Engineer: A phenylalanine on a helix near the target's N-terminus sits amid several binder side chains. The target is a head-to-tail stopper protein from an unclassified Caudoviricetes phage, and the binder is a nanobody, numbered sequentially along its chain.

Target: MADDFTEAFEEWLTATVTVRTFLGPGPKGPRFTDPVSVGPTEDHPGVMVKDGNRLVRGSDTEERMSDASLVMPLVHAAHFEPESEVTLPDGRVRVVVSRSSDRVGLPLAHCRVVLS

Starting nanobody: DVQLVESGGGLVQPGGSLRLSCAASGRTFSIDLTGWFRQAPGKEREFVVAIFSDGLTIDAVSLEGRFTISRDNAKNTVYLQINSLRPEDTAVYYCASATEAWLRSRSITEGMDYWGQGTLVTVSS

Here is the predicted structure of the unmutated complex.
């Protein structure tokens, strides 16, 4: 059975993010929903935040974390339209670049959201 | 059949980093995931991290994200980057891979179809 992988995967799905879902362009600029918290509920685990890059060292010695992504159950995916604004648990605000789903209908079905 | 060969083990100091490699050869097209496991002396083999054919990675939560898996498909090689090494990370590290048959397995370890021979990582106290 794939239950052990599902348990390990879901143990990482503990984060809550805040999302303003992009609704399209408008006369006063981009339109968004009101902020919505997306995270663990009684019925579904929350979101995993992946910080995908090492810190980058330059002449200023600053280490940069530039590429973040989210992994989540499919039930949360509708919030994350490209161009939506996501506030991470540490307060950083990022923009959805892309959203993709995999293993739909199988164990480990998930949505991956790339942020910039 | 698939053959897996680990390399990169050795002696390191606490706080250091190490990159292990797992080179695969043979009929690799059927592989759905590749993972790293470890076995410390006197302990059972434990799951560390896996990467799936679709790019999903799953880590053991107890390892606090210090272990990063990556893949180079052109070389049929999977890597394990281990950072902030601690003496308790001392173990033989095994690469393993599985076909989609893992979906019917009772546990992660039982689901692996192919195993390497292991590479020893020793973190000096």
């Amino acid at each position: 059975m794939a239950d052990d992988f599902t348990e390990a995967f879901e143990e990482w799905l503990t984060a809550t993010v805040t999302v303003r879902t992009f609704l399209g362009p408008g006369p006063k600029g981009p339109r968004f929903t009101d902020p919505v918290s997306v995270g663990p509920t009684e019925d579904h685990p929350g979101v995993m935040v992946k910080d995908g890059n090492r810190l980058v060292r330059g002449s200023d010695t600053e280490e940069r974390m530039s590429d973040a992504s989210l992994v989540m159950p499919l039930v949360h995916a509708a919030h994350f339209e490209p161009e939506s604004e996501v506030t991470l648990p540490d307060g950083r605000v990022r923009v959805v670049v892309s959203r993709s789903s995999d293993r739909v209908g199988l164990p480990l079905a998930h949505c991956r959201v790339v942020l910039s | 059949d698939v053959q897996l060969v680990e390399s990169g083990g050795g002696l390191v100091q606490p706080g250091g980093s190490l990159r292990l490699s797992c080179a695969a050869s043979g009929r690799t097209f059927s592989i759905d995931l590749t993972g790293w496991f470890r076995q410390a002396p006197g302990k059972e083999r434990e799951f560390v991290v896996a990467i799936f054919s679709d790019g999903l990675t799953i880590d053991a939560v107890s390892l606090e994200g210090r272990f990063t898996i990556s893949r180079d498909n052109a070389k049929n090689t999977v890597y394990l980057q281990i950072n902030s090494l601690r003496p308790e990370d001392t173990a033989v590290y095994y690469c393993a891979s599985a076909t989609e048959a893992w979906l019917r397995s009772r546990s992660i370890t039982e689901g692996m179809d192919y195993w390497g021979q292991g590479t020893l990582v020793t973190v000096s106290s």

Analyst: All structures and binding effects here are computed predictions, not bench measurements.

Engineer: How would you characterise the impact of S53D with D54I on the bound state?

Analyst: It is predicted to be strongly destabilised, with no reliable pose. In CDR2, Ser53 grazes the target's Arg103, while Asp54 forms a salt bridge with it despite lying near the target's like-charged Asp102. Isoleucine cannot keep that bridge, and moving the acid next door apparently does not compensate.

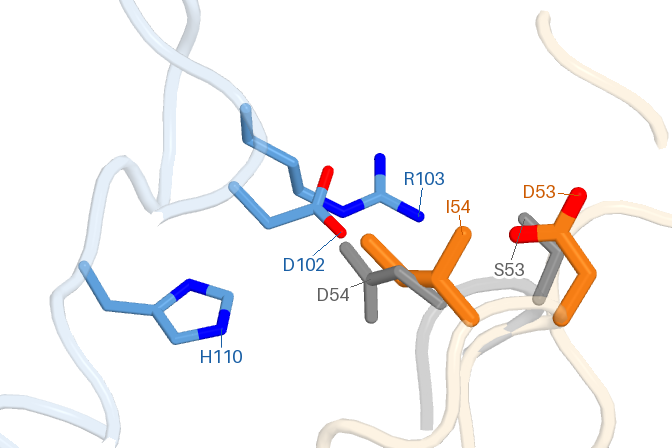
S53D and D54I overlaid on the earlier pose near target Asp102, Arg103 and His110, with old side chains gray, new ones orange and target residues blue. In every panel, a dashed line is a polar contact in that particular model; the text follows the consensus of the predictions, so the two can differ.

Engineer: Can I order L33I with D54N without worrying about losing binding?

Analyst: No, binding likely drops sharply, and no dependable pose emerges. Leu33 in CDR1 rests against the target's Phe5, and isoleucine branches differently. Asparagine keeps Asp54's shape but lacks its charge. Either replacement could be responsible.

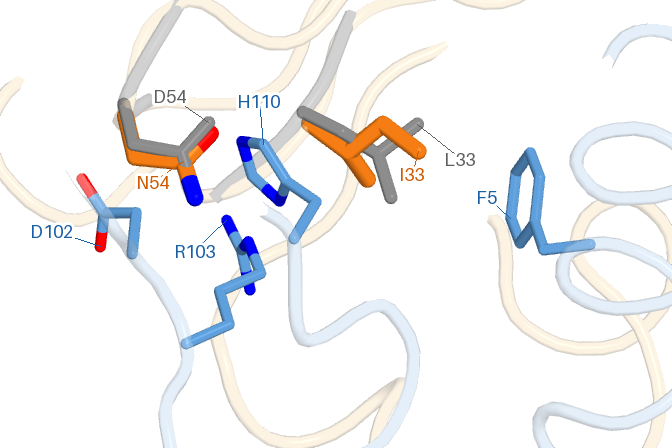
L33I and D54N overlaid on the earlier pose near target Phe5, Asp102 and Arg103.

Engineer: Does binding rise after L103W with S105A?

Analyst: No, it is predicted to fall, and the pose becomes uncertain. In CDR3, Leu103 lies against the target's Pro107, and Ser105 brushes the target's Met1 and Ala2. Tryptophan may be too bulky, though the lost serine hydroxyl could also matter.

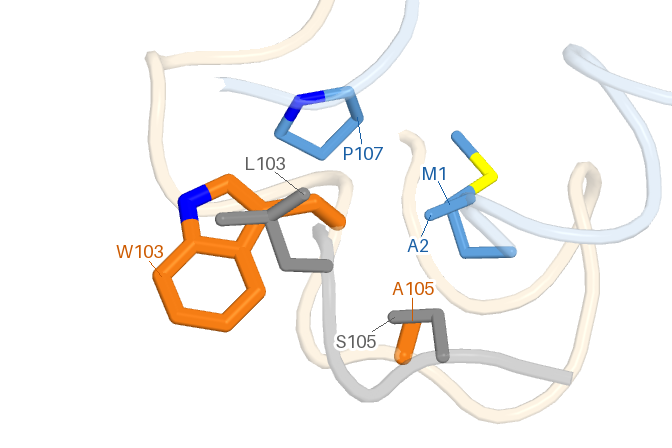
L103W and S105A beside target Met1, Ala2 and Pro107.

Engineer: What does D32W do to the bound state?

Analyst: It greatly destabilises the modelled complex, leaving no trustworthy pose. Asp32 in CDR1 makes a second salt bridge to the target's Arg103. A large neutral ring forfeits that pairing and may crowd the loop.

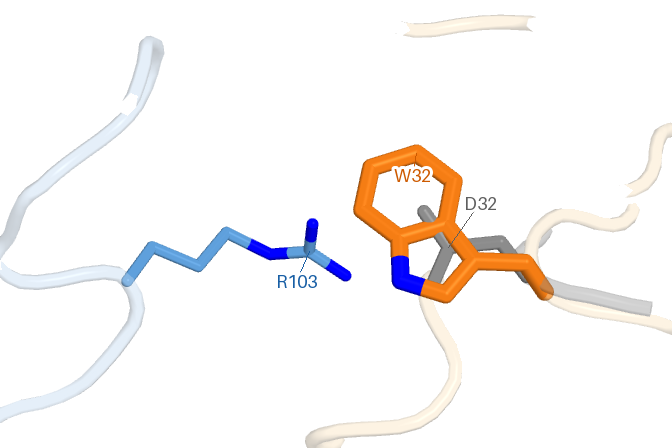
D32W overlaid on the earlier pose near target Arg103.

Engineer: Can I order F52R and keep binding?

Analyst: No, expect a steep drop, with no settled pose. Phe52 in CDR2 contacts the target's Phe5, Arg103 and Leu108. Arginine would put a positive charge into a largely nonpolar patch, beside another arginine.

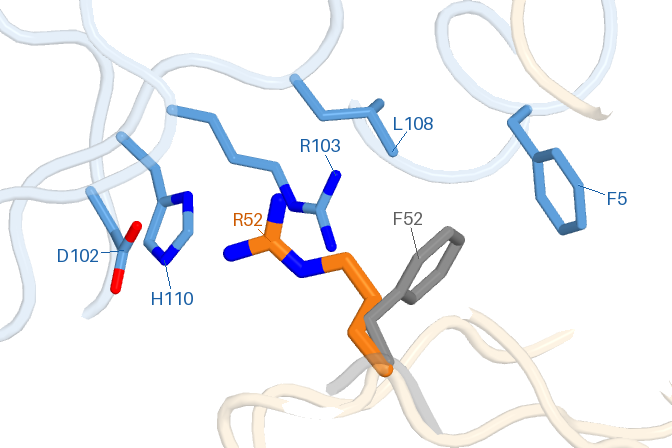
F52R overlaid on the earlier pose near target Phe5, Arg103 and Leu108.

Engineer: Determine whether binding rises after D59E.

Analyst: No, predicted binding falls heavily, and the mutant has no convincing pose. Asp59 in CDR2 sits against the target's Trp12 and makes a backbone hydrogen bond with it. Glutamate keeps the charge, so its extra length may be the problem.

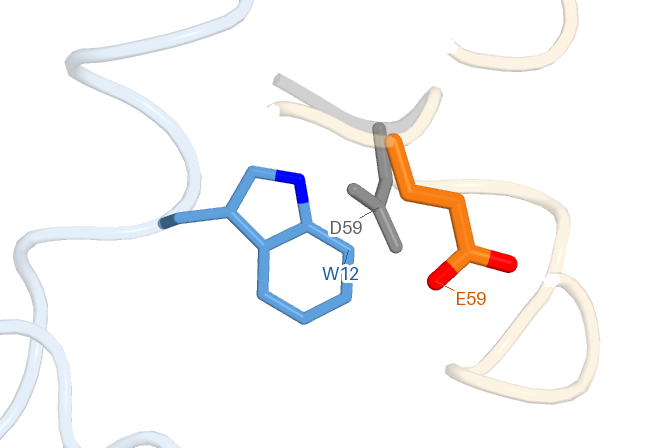
D59E overlaid on the earlier pose near target Trp12.

Engineer: How does F52I affect the bound state?

Analyst: It is strongly destabilised in the prediction, without a reliable pose. Isoleucine is hydrophobic but lacks the flat ring that spans the target's Phe5, Arg103 and Leu108. Together with F52R, this suggests the ring's shape matters.

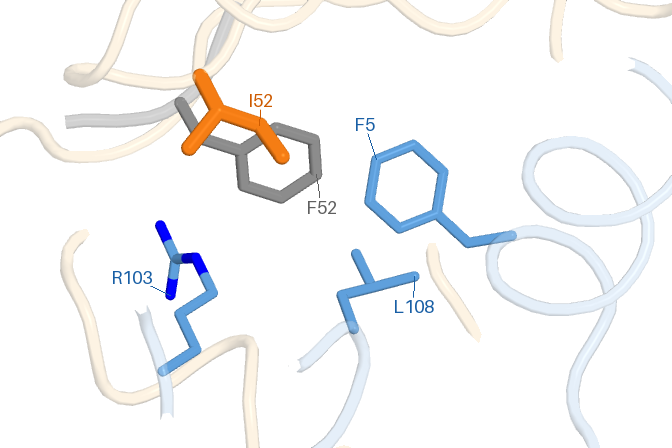
F52I beside target Phe5, Arg103 and Leu108.

Engineer: Is D54N with E110A safe to order?

Analyst: No, binding likely drops a long way, with no clear pose. Glu110 in CDR3 has no lasting target contact, so suspicion falls on Asp54's lost bridge to the target's Arg103. Every mutant that removes Asp54 fares badly, though each carries a second replacement.

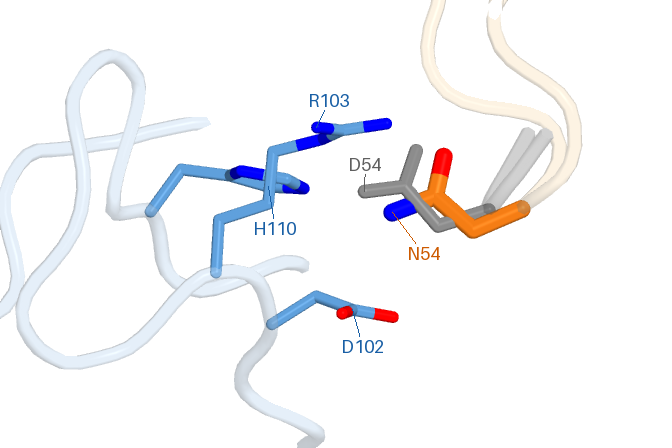
D54N overlaid on the earlier pose near target Asp102, Arg103 and His110.

Engineer: Does binding go up with D32E and R106K?

Analyst: No, it is expected to fall, and the pose is unresolved. Both keep their charge. A longer acid might misalign Asp32's bridge to the target's Arg103, or lysine might poorly replace Arg106 in CDR3, which skims the target's Met1 and Asp4.

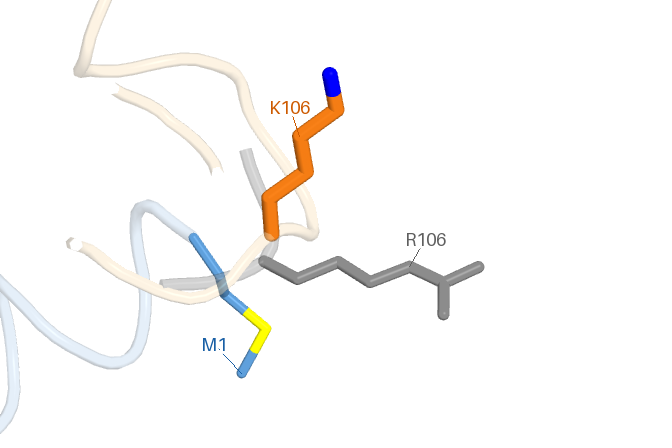
R106K beside target Met1.

Engineer: What is the impact of I58V with L103F?

Analyst: The bound state is predicted to be severely destabilised, with no firm pose. Ile58 in CDR2 nestles against the target's Ala8, Phe9 and Leu108, where valine could leave a gap. Phenylalanine also enlarges the binder's Leu103 beside the target's Pro107. The two effects cannot be separated.

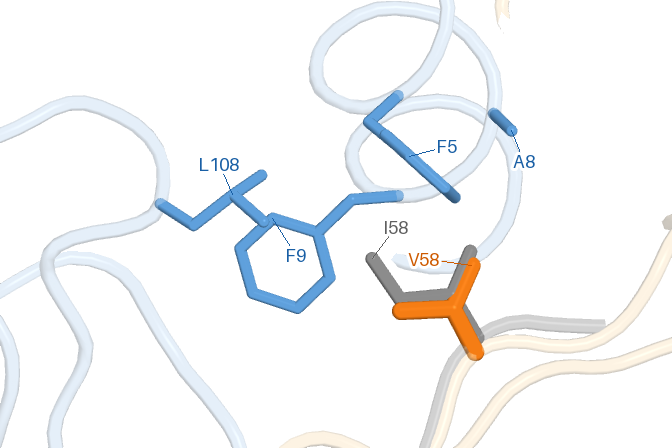
I58V overlaid on the earlier pose near target Ala8, Phe9 and Leu108.

Engineer: Can I order A50S without losing binding?

Analyst: Yes, binding should improve, and this mutant becomes the working design. Position 50 in CDR2 touches the target's Phe5 as either alanine or serine. The slightly larger side chain may fill space better, but the contacts do not explain the gain.

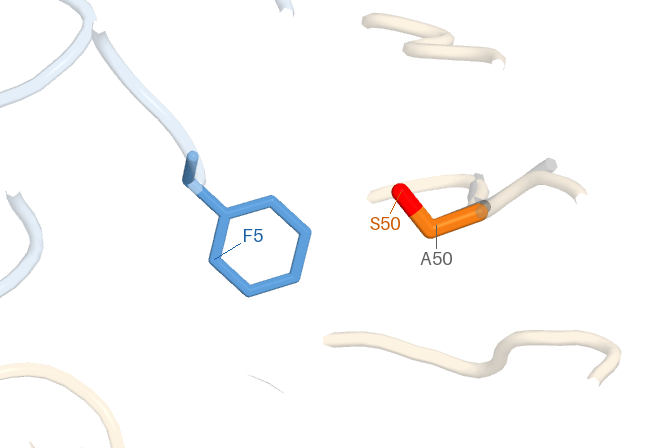
A50S beside target Phe5.

Engineer: Determine whether binding rises after S50L with L103I.

Analyst: Yes, predicted binding rises, and both carry into the working design. Leu50 offers the target's Phe5 more nonpolar surface than serine does. Ile103 keeps leucine's contact with the target's Pro107 and adds a backbone-to-backbone hydrogen bond with the target's Ala2. Neither earns the credit alone.

The neighbours shift too. The binder's Trp102 reaches the target's Pro107, Arg106 gains a salt bridge to the target's Asp3, and framework Phe47 moves from the target's Phe5 to Ala8. The binder's Leu33 loses the target's Phe5, and Ser105 loses a backbone hydrogen bond with the target's Met1.

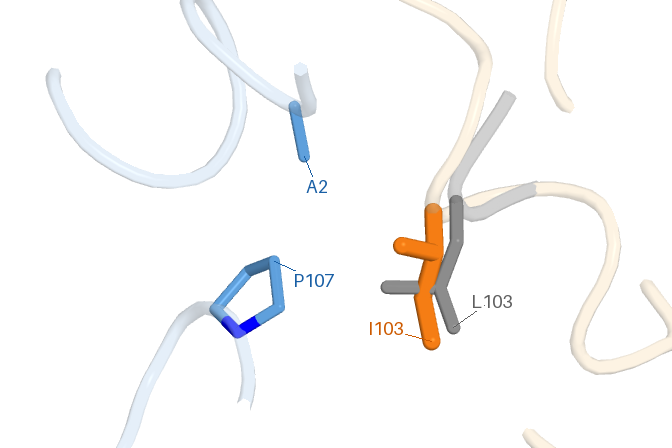
L103I beside target Ala2 and Pro107.

Engineer: How would you characterise the impact of R104L with M112F?

Analyst: The modelled bound state is far less stable than the working design's, with no credible pose. In CDR3, Arg104 only grazes the target's Met1, whereas Met112 presses on the target's Phe5. A rigid ring may not fit where flexible methionine does, though losing the arginine could contribute.

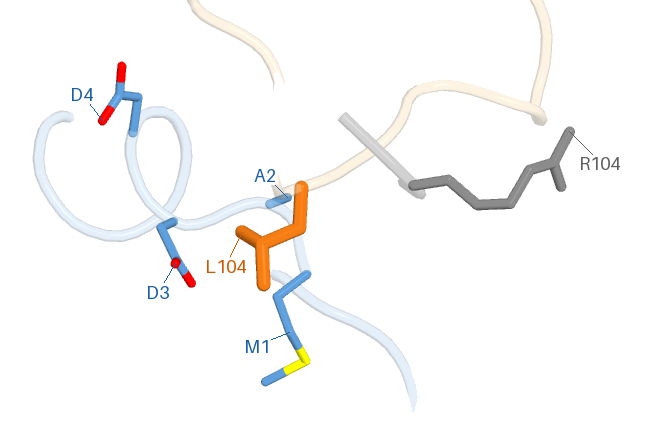
R104L overlaid on the earlier pose near target Met1, Ala2, Asp3 and Asp4.

Engineer: Can I order T57N with R106Y without risking binding?

Analyst: No, binding likely drops. Thr57 in CDR2 now only brushes the target's Lys50, and asparagine makes no lasting contact. Tyr106 keeps the backbone hydrogen bond with the target's Asp4 and lies against the target's Met1, but gives up the salt bridge to the target's Asp3. That lost pairing is a plausible cause.

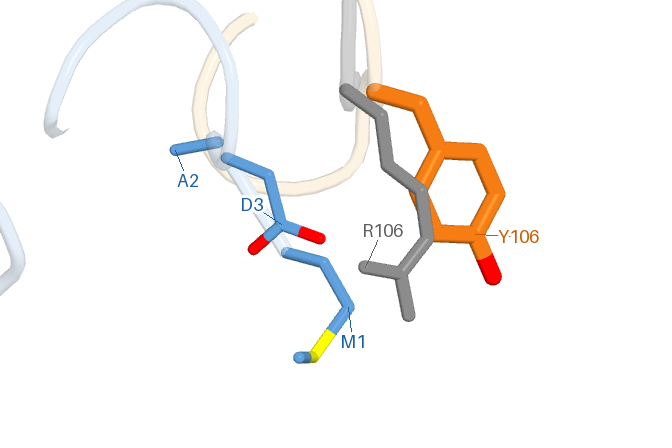
R106Y beside target Met1, Ala2 and Asp3.

Engineer: Does binding rise after R104Y with I108N?

Analyst: No, it falls in the prediction. Tyr104 loses arginine's faint contact with the target's Met1. Ile108 in CDR3 lies against the target's Asp4 and Phe5; asparagine keeps Phe5 and hydrogen-bonds to Met1's backbone, but loses Asp4. The binder's Ile58 picks up the target's Phe5, yet the links from Trp102, Ile103 and Arg106 to the target's Pro107, Ala2 and Asp3, respectively, disappear. A polar residue at 108 may unsettle the loop.

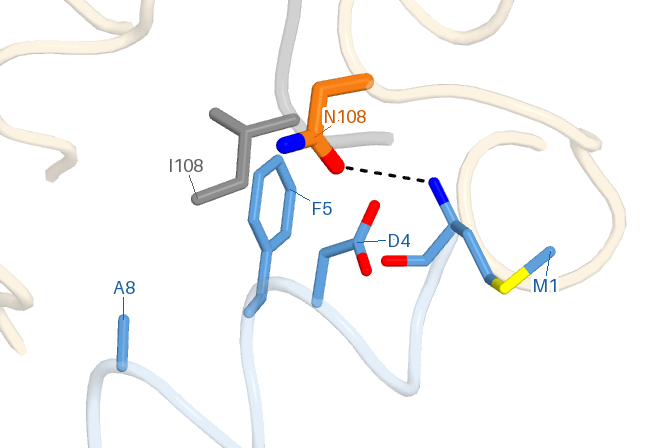
I108N beside target Met1, Asp4, Phe5 and Ala8.

Engineer: Which design comes out best?

Analyst: The one carrying A50L and L103I. Its predicted binding is far better than the starting design's, with moderate confidence in the interface.

Final nanobody: DVQLVESGGGLVQPGGSLRLSCAASGRTFSIDLTGWFRQAPGKEREFVVLIFSDGLTIDAVSLEGRFTISRDNAKNTVYLQINSLRPEDTAVYYCASATEAWIRSRSITEGMDYWGQGTLVTVSS

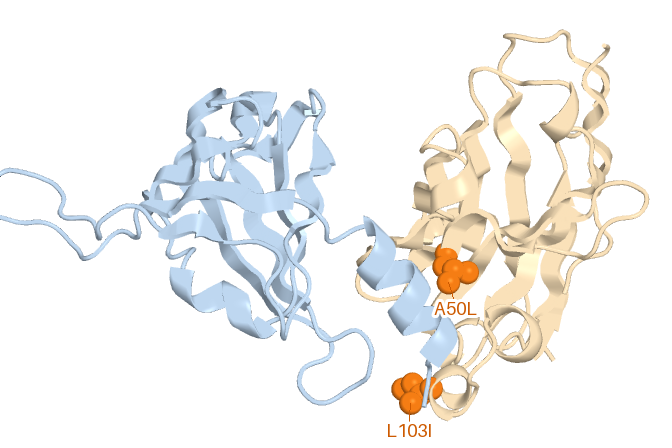
The whole final complex, with the target pale blue, the binder pale orange and side chains that differ from the start as orange spheres.

Engineer: So what does this target want from a binder?

Analyst: The predictions favor a nonpolar cradle for the target's Phe5, built from the binder's Leu50, Phe52, Trp102, Ile108 and Met112, with Ile58 covering the target's Ala8, Phe9 and Leu108. They favor short acids at binder positions 32 and 54 for the target's Arg103, Asp59 against its Trp12, Arg106 for its Asp3, and an aliphatic residue at binder position 103 beside its Pro107.

They argue against losing the binder's ring at 52 or changing its aspartates at 32 and 59. More tentatively, since the evidence comes from paired replacements, avoid a neutral residue at 54, aromatics at 103, 106 or 112, a smaller side chain at 58 and a polar one at 108.